# Mutating a nanobody against a DUF465 protein

Target, a DUF465 domain-containing protein from Phreatobacter (possibly a single domain of it): MAPSDVYHLAELDQMIERLRADLRDISERAASADGNASEERLADMLATQEARLQDLLAKREEILAKAEKGGRDAG

Starting nanobody, numbered sequentially rather than by an antibody scheme: QVKLQESGGGLVQPGESLTLSCAVSVRSLSSFQMGWYRQAPGKQREMVASISASFITIYLDSVKGRFTVSRDNTKNTVKLQMNSLKPEDTAIYYCNALRATSDGSSNYWGQGTQVTVSS

Modelled complex:
């Protein structure tokens, strides 16, 4: 793994962790709601944040795949 | 209406494992975010694990590496595999179903199943 990939991966992991914490909070709030208008807003937030997390996870897998291929080629 | 039924709770020793199961009475589970929550006496209910409709999982930090959530959309079931159980995992565990779509949300709870890890 190249040094730049390590730095980018660490930053990406911080973003992923913050997003997981946000999703946990939104999910807990949505699960506690009693069916009023604020629940519709929480569902939209969940869908949006899940899409962002999915994108970040895909980026992370791409970085790891590139690092493994480069390491294999170097060795 | 959506009904959730938990099973698999019980009394175990520290270090042992349990598998919780949640059967969901729906035509299709595929639109739901499923979650496991727990509440110990005198404590706030907390999310233990969730698994989205697209199979993204989220875990409480203290259970990461020990607990695994999974779902089977063909059987409309959600499971929580709990390994290396500790006394602090003692709680009532609840299954939750949340339809997280842009046209609204629906929120459903099971009755809970007791998990007790002896000290």
């Amino acid at each position: 793994m190249a040094p730049s990939d390590v730095y980018h991966l660490a930053e990406l992991d911080q973003m992923i962790e913050r997003l997981r914490a946000d999703l946990r909070d939104i999910s807990e709030r949505a699960a506690s709601a009693d069916g009023n208008a604020s629940e519709e807003r929480l569902a939209d937030m969940l869908a949006t944040q899940e899409a962002r997390l999915q994108d970040l996870l895909a980026k992370r897998e791409e970085i790891l795949a590139k690092a493994e291929k480069g390491g294999r080629d170097a060795g | 209406q959506v009904k959730l039924q938990e099973s698999g709770g019980g009394l175990v020793q520290p270090g042992e494992s349990l598998t919780l199961s949640c059967a969901v009475s729906v035509r299709s589970l595929s639109s739901f975010q499923m979650g496991w929550y727990r509440q110990a006496p005198g404590k706030q209910r907390e999310m233990v694990a969730s698994i989205s409709a697209s199979f993204i999982t989220i875990y409480l930090d203290s259970v990461k590496g020990r607990f695994t959530v999974s779902r089977d959309n063909t059987k409309n079931t959600v499971k929580l595999q709990m390994n290396s159980l500790k006394p602090e995992d003692t709680a009532i565990y609840y299954c939750n179903a949340l339809r997280a779509t842009s046209d609204g949300s629906s929120n459903y709870w099971g009755q809970g199943t007791q998990v007790t890890v002896s000290s």

The site was largely helical. The binder's framework residues Y37, M47 and W109 lay along the target's R24 to A31, CDR2 reached target R20, L23, R24, L53 and Q54, and CDR3 met target A30 and A31. All structures and binding effects here were computed, not measured, and may be mistaken.

Each step mutated the binder's working design, the best so far, and was compared with it.

## CDR2 and CDR3 along the helices

Step 1. The predicted verdict on Y59R/A100W was weaker binding. Y59 had only grazed target R24, and A100 target A43. The variant had no reliable pose and was dropped. Charge repulsion near R24 or crowding by tryptophan could have been responsible.

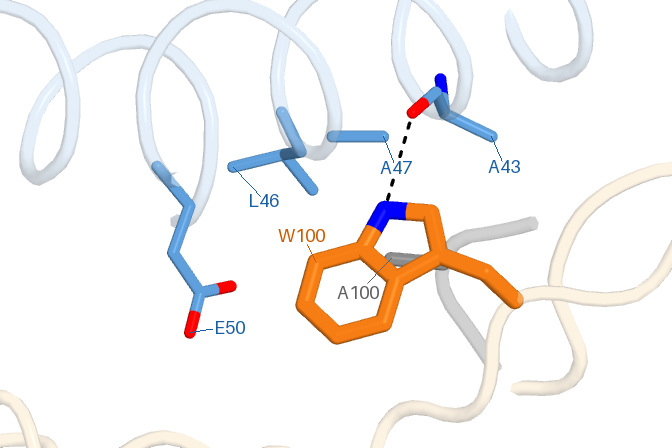
A100W beside target A43, L46, A47 and E50, with the old side chain gray, the new one orange and target residues blue. Throughout, dashed lines are the polar contacts of just the one model drawn; the description keeps to bonds found in a majority of the models.

Step 2. With S102H, predicted affinity was neither gained nor lost. Serine had brushed target E40 and D44, and histidine brushed only E40, suggesting a peripheral position. Serine stayed.

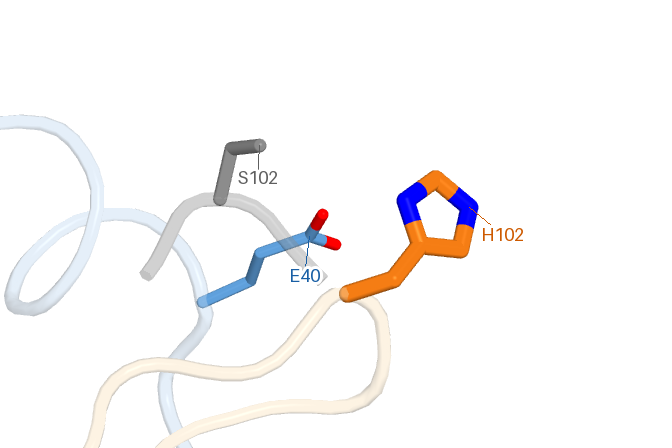
S102H near target E40, with the old binder laid onto the new pose.

Step 3. R99P/N107Q seemed to diminish predicted affinity and was discarded. R99 had no consistent target contact, whereas N107 had rested on target A31 and hydrogen-bonded to its backbone. No dependable pose emerged. Proline may have distorted CDR3, or the longer glutamine may have misplaced the amide.

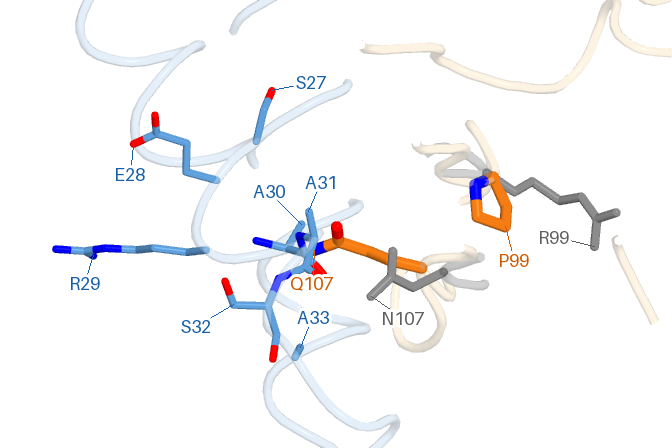
N107Q/R99P laid onto the earlier pose, beside target S27 through A33.

Step 4. For modelled binding, I56A/I58V/T101Q was harmful. I56 had packed against target L53 and Q54, I58 against target L23 and R24, and T101 had skimmed target A43. Shortening both isoleucines plausibly cost nonpolar contact, but the variant could not be placed with confidence and was set aside.

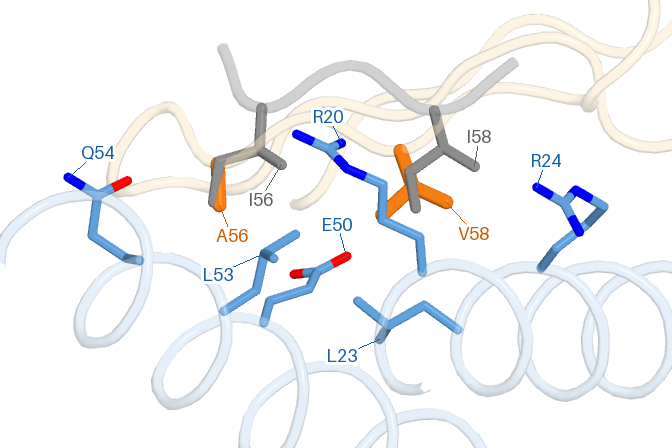
I56A/I58V with target R20, L23, R24, E50, L53 and Q54.

Step 5. T57Y/Y59R/S102G was predicted to hinder binding and was not kept. The T57 backbone had hydrogen-bonded to target R20, while Y59 and S102 made only glancing contacts. The pose became uncertain. Y59R had now appeared in both this step and step 1, which made it suspect, though it was never tested alone.

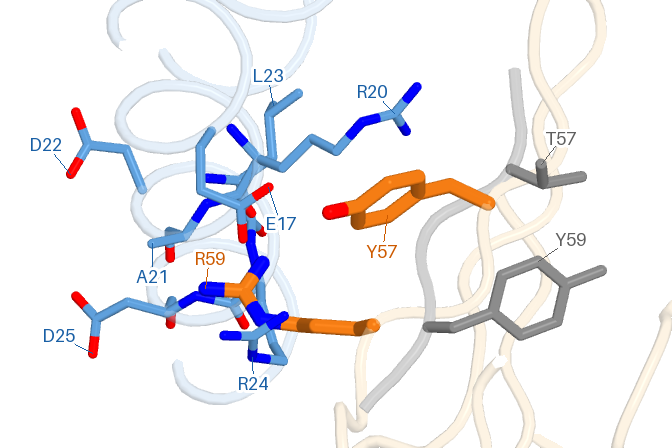
T57Y/Y59R laid onto the earlier pose, near target E17 and R20 through D25.

Step 6. For I56P/G104E, the computed verdict was worse binding. The mutations removed I56's side chain from target L53 and Q54 and added an acid where G104 had grazed target E40. Backbone strain or charge repulsion might explain why no convincing pose was found. Neither mutation was retained.

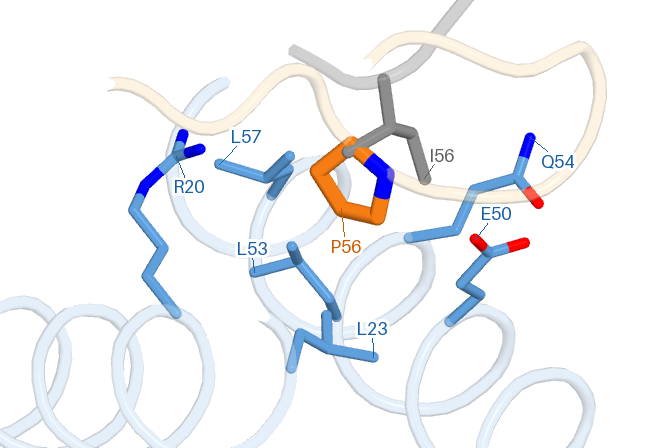
I56P laid onto the earlier pose, with target R20, L23, E50, L53, Q54 and L57.

Step 7. As a result of L98F, predicted affinity rose. Leucine had packed only on target A30, but phenylalanine also reached target E39, A43 and L46, apparently filling a largely nonpolar space more completely. Binder N107 gained a hydrogen bond to the target's A30 backbone, while binder M47 lost its packing on target S27. L98F entered the working design.

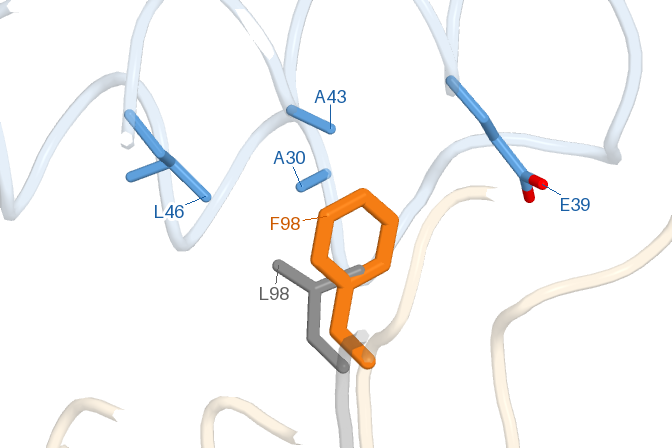
L98F among target A30, E39, A43 and L46.

Step 8. Y59L seemed to leave predicted affinity intact. In the working design, the Y59 backbone hydrogen-bonded to target R24, whereas leucine made no lasting contact. Neither that bond nor the ring appeared essential. Tyrosine stayed.

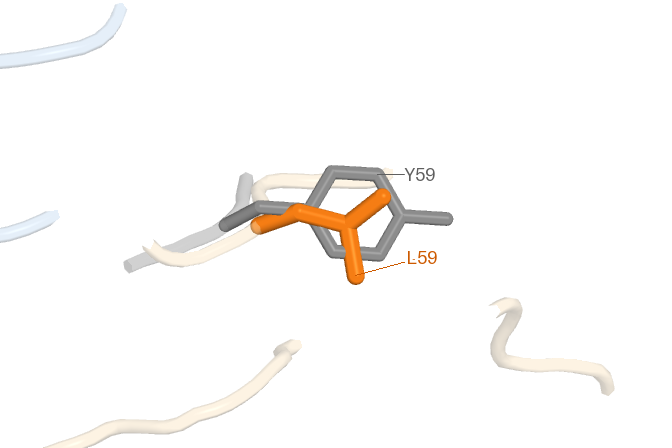
Y59L, with no target residue close enough to be drawn.

Step 9. For computed binding, I56T/S105H/S106H was detrimental. I56 had packed on target E50 and Q54, and threonine hydrogen-bonded to both while still packing on E50. H105 settled against target E39, which S105 had only brushed, but H106 lost serine's hydrogen bond to E39. That loss may have outweighed the gains, and the set was dropped.

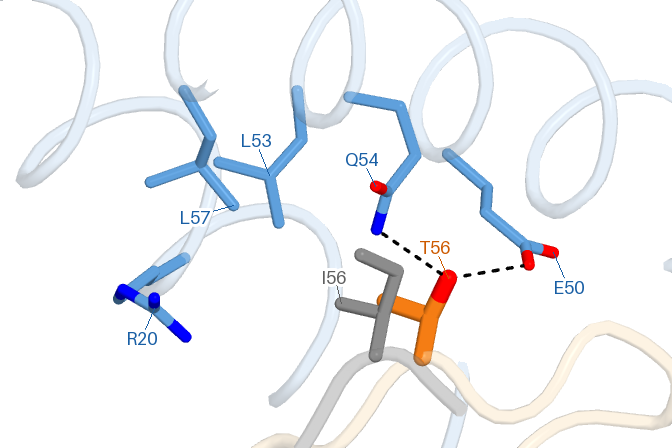
I56T with target R20, E50, L53, Q54 and L57.

## CDR2 around target E50

Step 10. Q33N/S52Y/S54L was predicted to help binding. Binder N33 gave up glutamine's hydrogen bond to target S27 and only grazed target L46 and E50. Y52 traded serine's bond to target E50 for bonds to target S27 and the L23 backbone, and packed against target L23, L46 and E50. Binder L54 replaced serine's bonds to target E50 and Q54 with packing on both and a backbone bond to E50. Binder F98 also reached target L42.

The larger side chains probably buried more surface, although no single mutation could be credited. All three were carried forward.

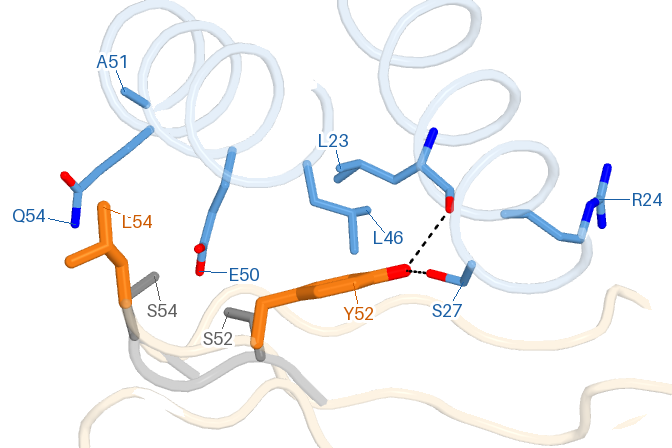
S52Y/S54L with target L23, R24, S27, L46, E50, A51 and Q54.

Step 11. The predicted verdict on L54Y/T57V was poorer binding. Tyrosine kept leucine's contacts and added a backbone bond to target Q54, and V57 kept the backbone bond to target R20. Binder N107 lost its packing on target A31, but the contacts did not clearly explain the decline. The pair was rejected.

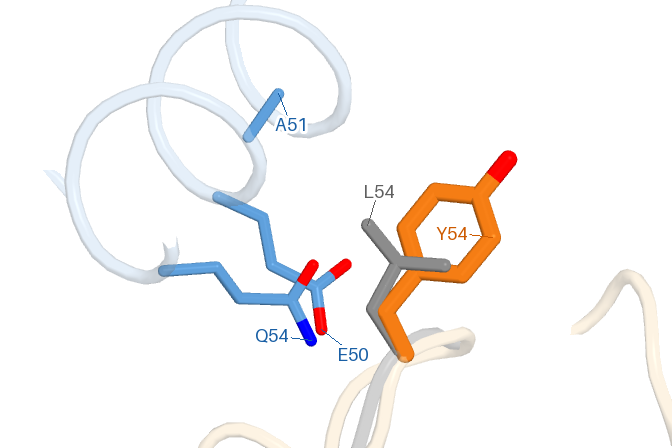
L54Y beside target E50, A51 and Q54.

Step 12. With L54N, much of the predicted affinity was lost, and leucine stayed. It had lain against target E50 and Q54, whereas the similarly sized but polar asparagine gave no reliable pose. Nonpolar packing there seemed important in this design, even though serine had been tolerated before step 10.

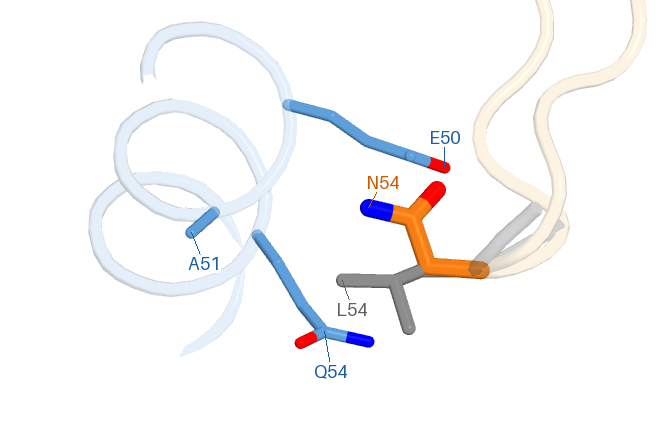
L54N laid onto the earlier pose, beside target E50, A51 and Q54.

Step 13. Y52R/N107I seemed to diminish predicted affinity sharply and was discarded. It removed the tyrosine that bridged target L23, S27, L46 and E50, along with the amide that bonded to the target's A30 and A31 backbone. Isoleucine's side chain cannot form such bonds. With no trustworthy pose, either loss could have been responsible.

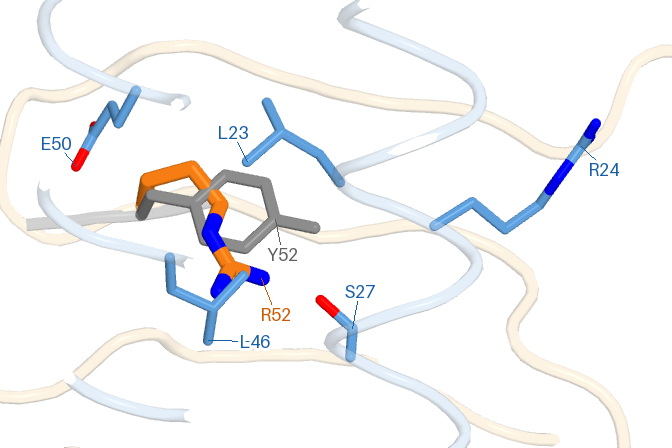
Y52R laid onto the earlier pose, with target L23, R24, S27, L46 and E50.

Step 14. For modelled binding, A53K/L54K/F55H was very harmful. Binder A53 had grazed target E50, and the L54 and F55 backbones had bonded to it. Lysines might seem to suit a glutamate, but the pose became uncertain and the set was dropped. Losing L54's packing was a plausible cause, consistent with step 12.

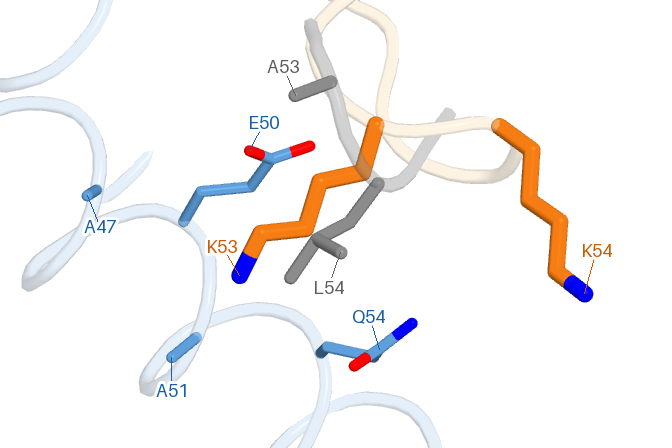
A53K/L54K laid onto the earlier pose, near target A47, E50, A51 and Q54.

## The loops at target E39, E40 and E50

Step 15. S105R/S106H was predicted to aid binding and joined the working design. S105 had no steady contact, and arginine only grazed target E39, perhaps adding charge attraction. H106 replaced serine's bond to E39 with a backbone bond and packed on target E39 and E40. Binder W109 gained a bond to the target's A31 backbone, while Y52 lost its packing on target L46. S106H had made no steady contact in step 9, so its effect apparently depended on the surrounding sequence.

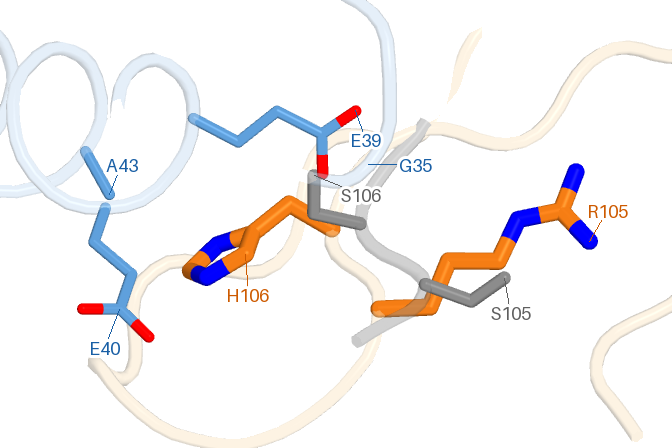
S106H/S105R with target G35, E39, E40 and A43.

Step 16. For A53V/I56T/D103G, the computed verdict was improved binding. Binder V53 formed a backbone bond to target E50, which alanine had only brushed. T56 kept the backbone bond and packing at E50, but exchanged isoleucine's packing on target L53 and Q54 for side-chain bonds to E50 and Q54. D103 had no steady contact, whereas the G103 backbone bonded to target E40, possibly helped by flexibility and the removal of a like charge. All three were kept. Given step 9, I56T could not be credited by itself.

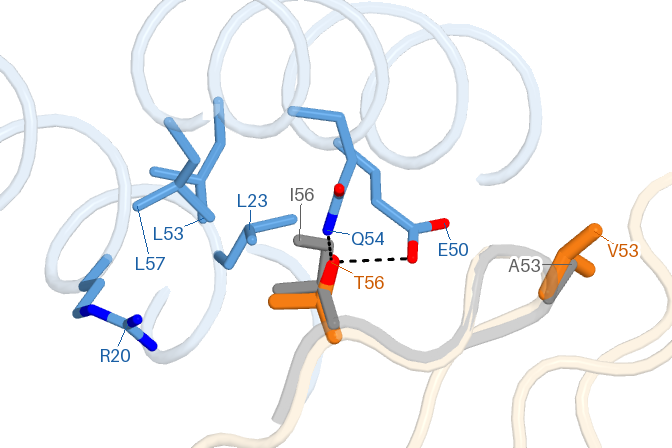
I56T/A53V with target R20, L23, E50, L53, Q54 and L57.

## What the target favored

The best design overall came from step 16 and carried Q33N/S52Y/A53V/S54L/I56T/L98F/D103G/S105R/S106H. Its predicted binding was far better than that of the start, with a confidently modelled interface.

Final sequence: QVKLQESGGGLVQPGESLTLSCAVSVRSLSSFNMGWYRQAPGKQREMVASIYVLFTTIYLDSVKGRFTVSRDNTKNTVKLQMNSLKPEDTAIYYCNAFRATSGGRHNYWGQGTQVTVSS

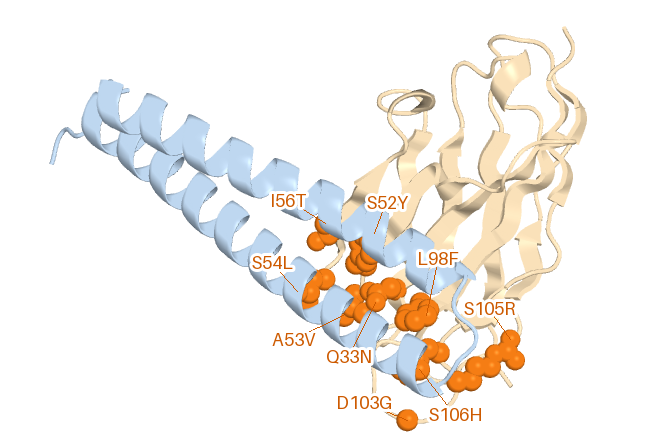
The final complex, with the target pale blue, the binder pale orange and side chains that differ from the start as orange spheres.

The predictions favored aromatic side chains at binder positions 98 and 52: phenylalanine against target A30, E39, L42, A43 and L46, and tyrosine packing on target L23 with its hydroxyl available to S27. Leucine was preferred at binder position 54. Target E50 was held largely by the backbone of binder residues 53 to 56, with a small hydroxyl side chain at 56 also reaching target Q54.

Near target E39 and E40, the favored CDR3 combined G103, R105 and H106, with no acid at 103 or 104. Binder N107 supplied an amide for the target backbone around A31. Binder Y37, M47, T57, I58 and W109 stayed in contact from start to finish.

The clearest thing to avoid was asparagine in place of binder L54. On weaker evidence from combined mutations, the predictions also disfavored lysines at binder positions 53 and 54, arginine at 52 or 59, proline at 56 or 99, and replacing N107.